The target was a bacterial DUF6980 domain-containing protein.

Target sequence: MHCCDAMDRHANVTCEDHEDPFDCPDALVQFSARFQEYGLIIHDGGRSSSIIDFCPWCGRRLPESQRDRWFDELERRGIDPWEDELPPEFEDDRWLKSDSAEPH

Starting nanobody, numbered sequentially along the chain: EVQLVESGGGLVQPGGSLRLSCAASGFTFSDYYMYWVRQAPGKGLEWVSEISQNGNYTKYADSVEGRFTISRDNAKNTLYLQMNSLRPEDTAVYYCAKDRYDSFSSESGSGSRGQGTLVTVSS

All structures and binding effects here were computed, not measured, and may be mistaken.

Design 1 changed binder Gln53 to Glu in CDR2. Its predicted affinity came out behind that of the starting nanobody, which remained the working design. Gln53 had rested against target Ser48. The variant could not be placed reliably, so contacts offered no explanation.

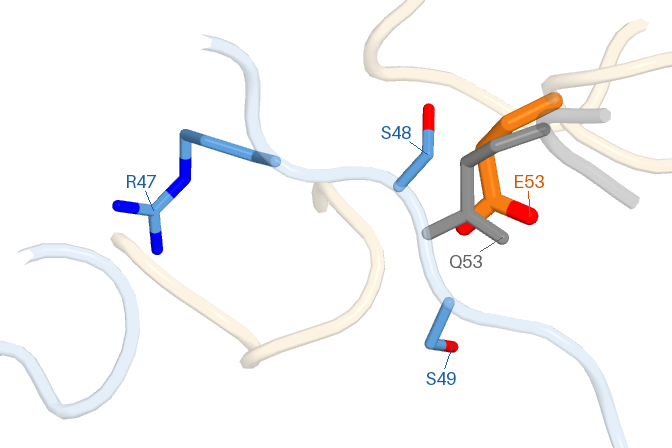
Gln53 to Glu, with the old side chain gray, the new one orange, and target Arg47, Ser48 and Ser49 blue. In every panel, a dashed line is a polar contact in that particular model; a bond that most other predictions lack is treated as absent in the text.

Design 2 changed binder Asp99 to Ile in CDR3. It was predicted to grip about as tightly as the working design and was not kept. A salt bridge to target Arg67 gave way to nonpolar contact with target Trp70, Phe71 and Trp82, apparently an even trade.

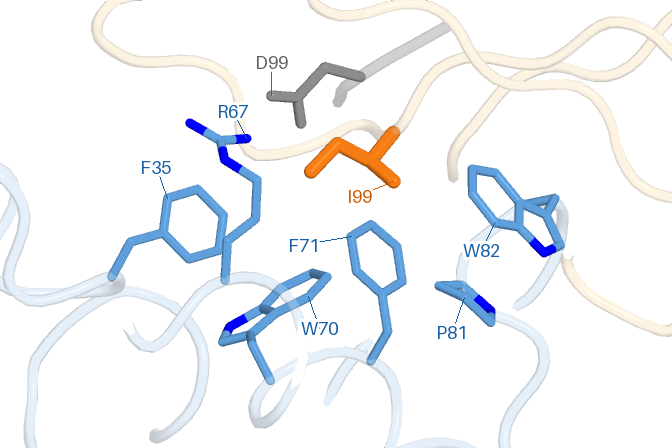
Asp99 to Ile, with target Arg67, Trp70, Phe71 and Trp82.

Design 3 changed binder Tyr101 to Trp in CDR3. Predicted affinity increased, and this became the working design. Tyrosine had leaned only on target Arg34, whereas tryptophan also reached target Phe35, Trp70 and Leu86. The larger ring probably buried more of this hydrophobic patch.

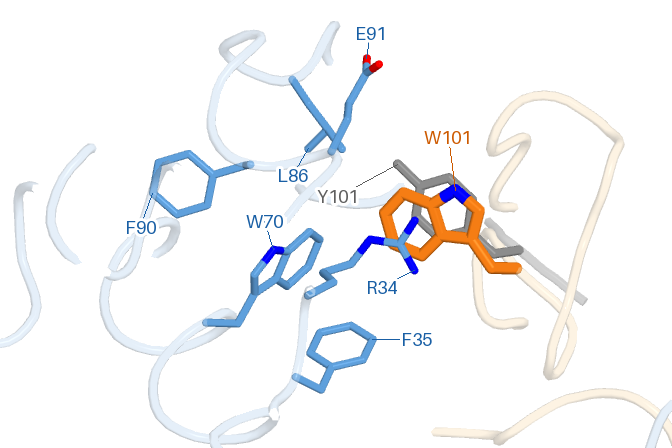
Tyr101 to Trp, with target Arg34, Phe35, Trp70 and Leu86.

Design 4 combined binder Gln53 to Glu with Asp102 to Ala in CDR3. Modelled binding was impaired, and both edits were dropped. Glu53 still touched target Ser48, but Ala102 lost aspartate's salt bridge to target Arg47, and binder Tyr33 let go of target Glu37. Either edit could have contributed.

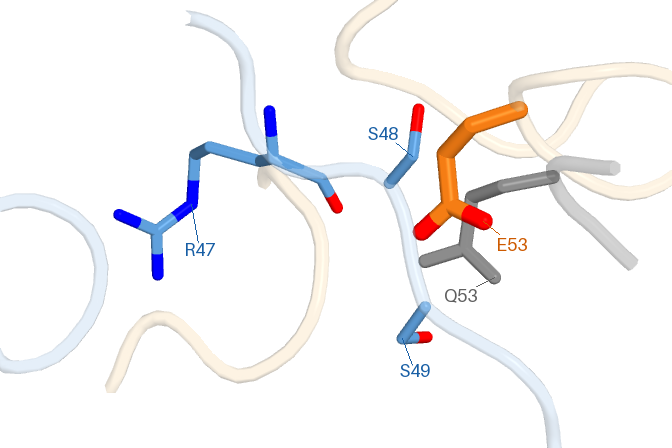
Gln53 to Glu, beside target Arg47, Ser48 and Ser49.

Design 5 changed binder Gln53 to Asn and Lys59 to Tyr in CDR2, and Gly111 to Tyr in CDR3. Together they pushed predicted binding sharply downward and were discarded. Lys59 had formed a salt bridge with target Asp68, which tyrosine could not supply, and Gly111 had grazed target Trp82. With no dependable structure, the cause stayed open.

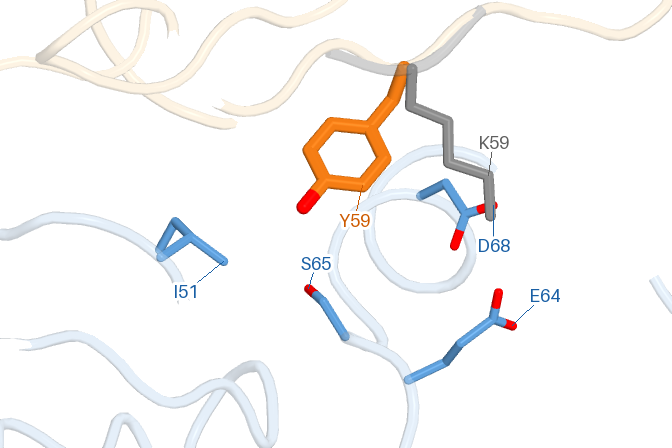
Lys59 to Tyr, with the variant overlaid on the earlier pose near target Glu64, Ser65 and Asp68.

Design 6 changed binder Tyr33 to Trp in CDR1, Asn56 to Asp in CDR2, and Trp101 to Tyr. This did essentially nothing to predicted binding, and the working design stood. Position 33 lost its hydrogen bond to target Glu37, position 56 kept target Ser50 but lost Ile51, and position 101 again touched only target Arg34. Since Tyr101 had been less favored on its own, the other edits may have compensated, though the contacts did not clearly show how.

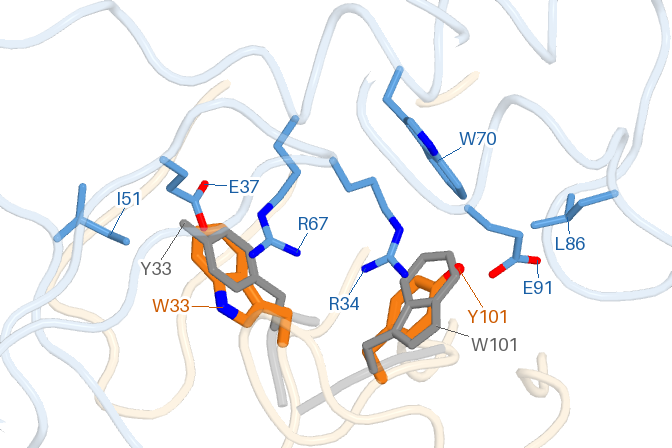
Trp101 to Tyr and Tyr33 to Trp, with target Arg34, Glu37, Ile51, Arg67 and Trp70.

Design 7 changed binder Asp99 to Leu. Its computed affinity fell behind the working design's, so aspartate stayed. Leucine lay against target Phe35, Trp70, Phe71 and Trp82 but gave up the bridge to target Arg67, and binder Tyr33 lost target Glu37. Isoleucine had broken even while position 101 was still tyrosine, so side-chain shape or the neighboring ring may have mattered.

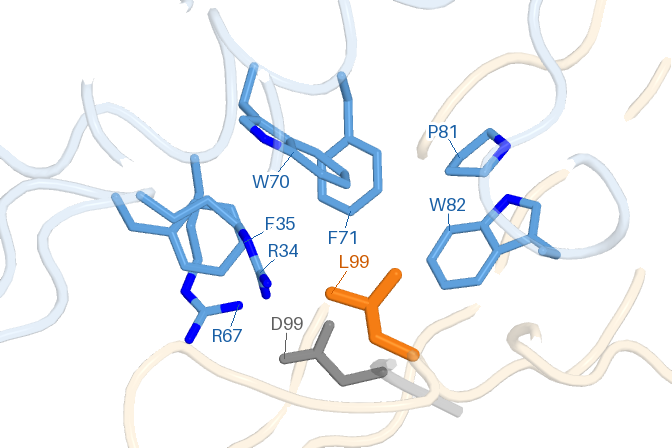
Asp99 to Leu, among target Phe35, Arg67, Trp70, Phe71 and Trp82.

Design 8 changed binder Tyr33 to Asp. It was predicted to grip more loosely than the working design and was set aside. Tyrosine had hydrogen-bonded to target Glu37 and covered target Ile51 and Arg67, while aspartate only brushed Arg67. Nearby CDR2 contacts also fell away. The short acid probably could not fill the ring's space.

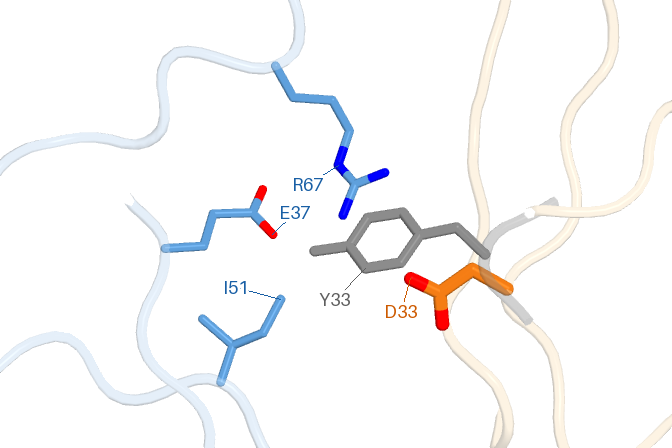
Tyr33 to Asp, with target Glu37, Ile51 and Arg67.

Design 9 changed binder Tyr35 to Trp in CDR1 and Ser103 to Thr in CDR3. Predicted affinity decreased greatly, and neither edit was kept. Tyr35 had hydrogen-bonded to target Arg67 and nestled against target Phe71 and Trp82, while Ser103 had met target Phe22, Gln30 and Arg47. Tryptophan may have crowded its site, but no trustworthy complex emerged and the edits were not separated.

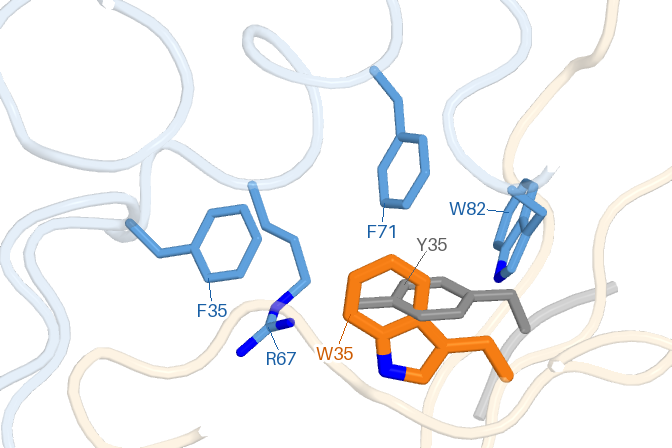
Tyr35 to Trp, with target Phe35, Arg67, Phe71 and Trp82.

Design 10 changed binder Tyr57 to Arg in CDR2 and Phe104 to Ile in CDR3. Modelled binding improved, and both entered the working design. Arg57 kept contact with target Ile51 and added a salt bridge to target Glu37. Ile104 retained target Pro21 but lost Phe22, Gln30 and Arg47. The new charge pair was a plausible benefit, although neither edit could be credited alone.

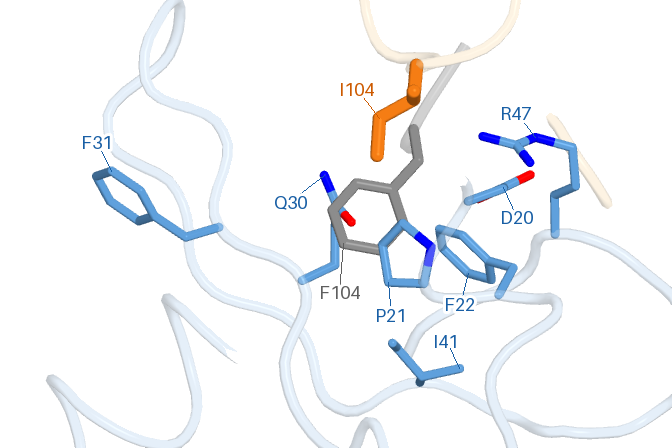
Phe104 to Ile, with target Pro21, Phe22, Gln30 and Arg47.

Design 11 changed binder Tyr33 to Trp, Asp99 to Glu, and Ser106 to Glu in CDR3. The set pushed predicted binding downward and was dropped. Trp33 reached target Ile51 but lost the hydrogen bond to target Glu37. Glu99 still paired with target Arg67, and position 106 made no lasting contact in either form. Binder Glu50 also came close to target Asp68, a possible repulsion.

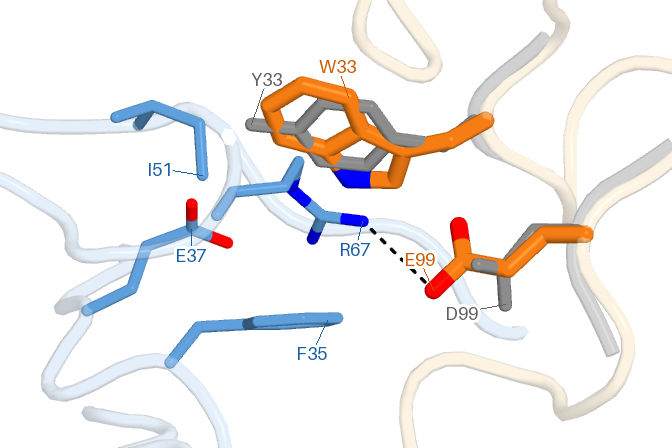
Tyr33 to Trp and Asp99 to Glu, with target Phe35, Glu37, Ile51 and Arg67.

Design 12 changed binder Asp99 to Glu alone. This reduced predicted binding, and the working design stood. Both acids bridged to target Arg67, so the contacts did not explain the loss. The longer side chain may have fitted less comfortably.

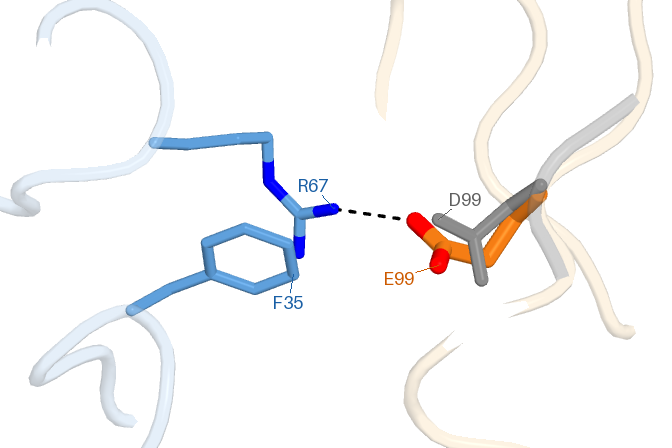
Asp99 to Glu, beside target Phe35 and Arg67.

Design 13 changed binder Asp102 to Ala alone. Its predicted affinity came out behind, and aspartate was retained. In the working design, Asp102 now touched target Phe35 and paired with target Arg67, while alanine met only target Arg47. The salt bridge seemed to outweigh the cost of sitting near target Glu37, another acid.

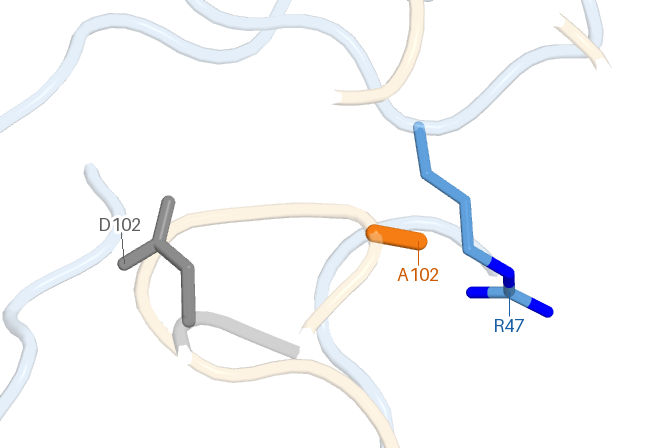
Asp102 to Ala near target Arg47, with the old binder overlaid on the new pose.

Design 14 changed binder Glu50 to Met in CDR2, Gln53 to Glu, and Ser106 to Glu. It was predicted to grip more tightly and became the working design. Glu50 had touched only target Arg67, whereas Met50 also reached target Asp68 and Phe71. Binder Trp47 and Lys59 gained hydrogen bonds to target Asp72 and the Ser65 backbone, respectively. Position 53 stayed on target Ser48, and position 106 still had no stable partner. An uncharged side chain beside target Asp68 plausibly helped, but that edit was not isolated.

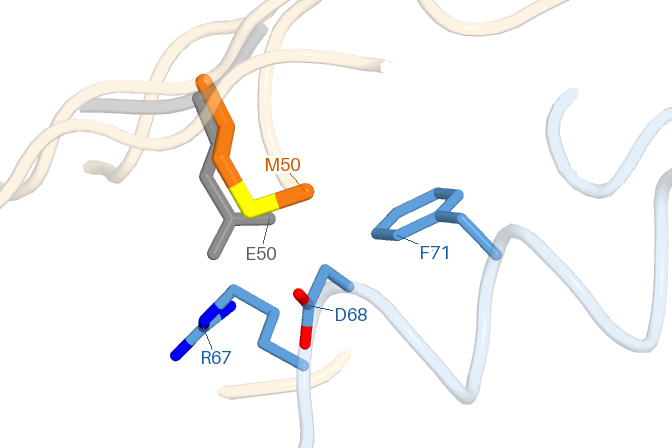
Glu50 to Met, with target Arg67, Asp68 and Phe71.

Design 15 changed binder Asn56 to Gln and Trp101 to Ser. Modelled binding was severely impaired, and both were discarded. Gln56 kept the hydrogen bonds to target Ser50 and Ile51 but no longer pressed against Ile51. Trp101 had lain among target Arg34, Phe35, Trp70, Phe71, Pro81 and Trp82, and serine held none of them. Emptying that pocket probably contributed, consistent with design 3.

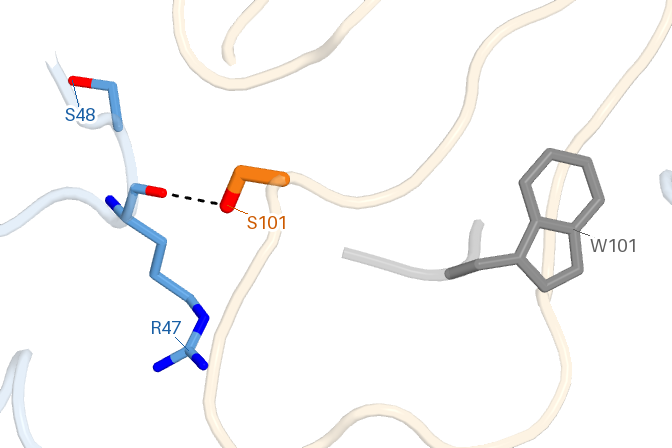
Trp101 to Ser, with the old binder overlaid on the new pose and target Arg47 and Ser48 drawn.

Design 16 changed binder Met50 to Glu and Ile104 to Phe. These reversions pushed predicted binding far downward and were not kept. Glu50 lost target Phe71 and put its negative charge near target Asp68, while binder Trp47 lost its hydrogen bond to target Asp72. Phe104 exchanged target Phe22 for Arg47. Repulsion at position 50 was a reasonable suspect, though position 104 could have shared the cost.

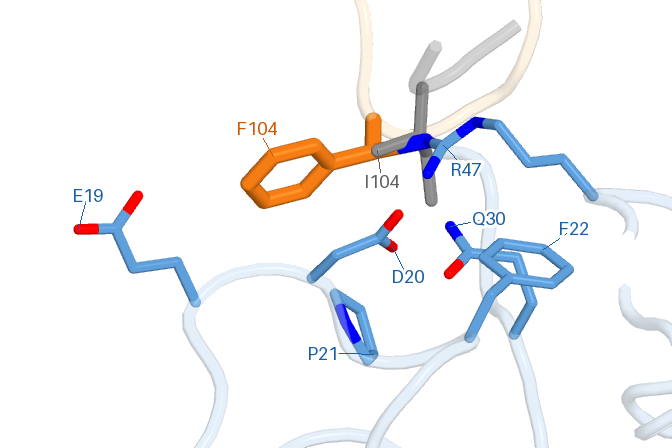
Ile104 to Phe, with target Asp20, Pro21, Phe22 and Arg47.

Design 14 was the best overall, with a confidently modelled interface and far better predicted binding than the start. It carried Glu50 to Met, Gln53 to Glu, Tyr57 to Arg, Tyr101 to Trp, Phe104 to Ile and Ser106 to Glu.

Final sequence: EVQLVESGGGLVQPGGSLRLSCAASGFTFSDYYMYWVRQAPGKGLEWVSMISENGNRTKYADSVEGRFTISRDNAKNTLYLQMNSLRPEDTAVYYCAKDRWDSISEESGSGSRGQGTLVTVSS

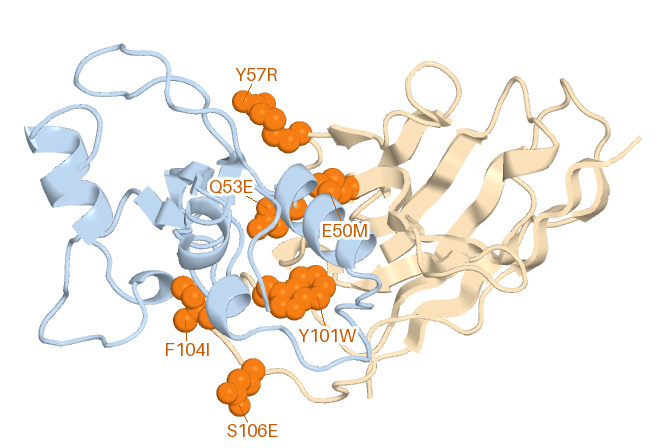
The final complex, with the target pale blue, the binder pale orange, and side chains differing from the start as orange spheres.

The predictions favored a binder that covered the target's aromatic patch and paired with the charges around it. Binder position 101 called for a large aromatic, with Trp reaching target Phe35, Trp70, Phe71 and Trp82. Target Arg67 was best served by short acids at binder 99 and 102, flanked by hydrogen-bonding tyrosines at 33 and 35. Among edits made in groups, the predictions favored nonpolar Met50 beside target Asp68 and Phe71, Ile104 on target Pro21 and Phe22, and Arg57, whose final partner was target Asp53. Binder Asn56 held target Ser50 and Ile51, Lys59 paired with target Asp68, and framework Arg113 paired with target Asp80 and Glu83. Binder Glu53 and Glu106 were carried along without evidence of their own benefit, and Glu53 alone had been unfavorable.

The predictions argued against Asp at binder 33, Leu or Glu at 99, and Ala at 102. Less directly, they argued against a small residue at 101, extra bulk at 35, and an acid at 50 facing target Asp68.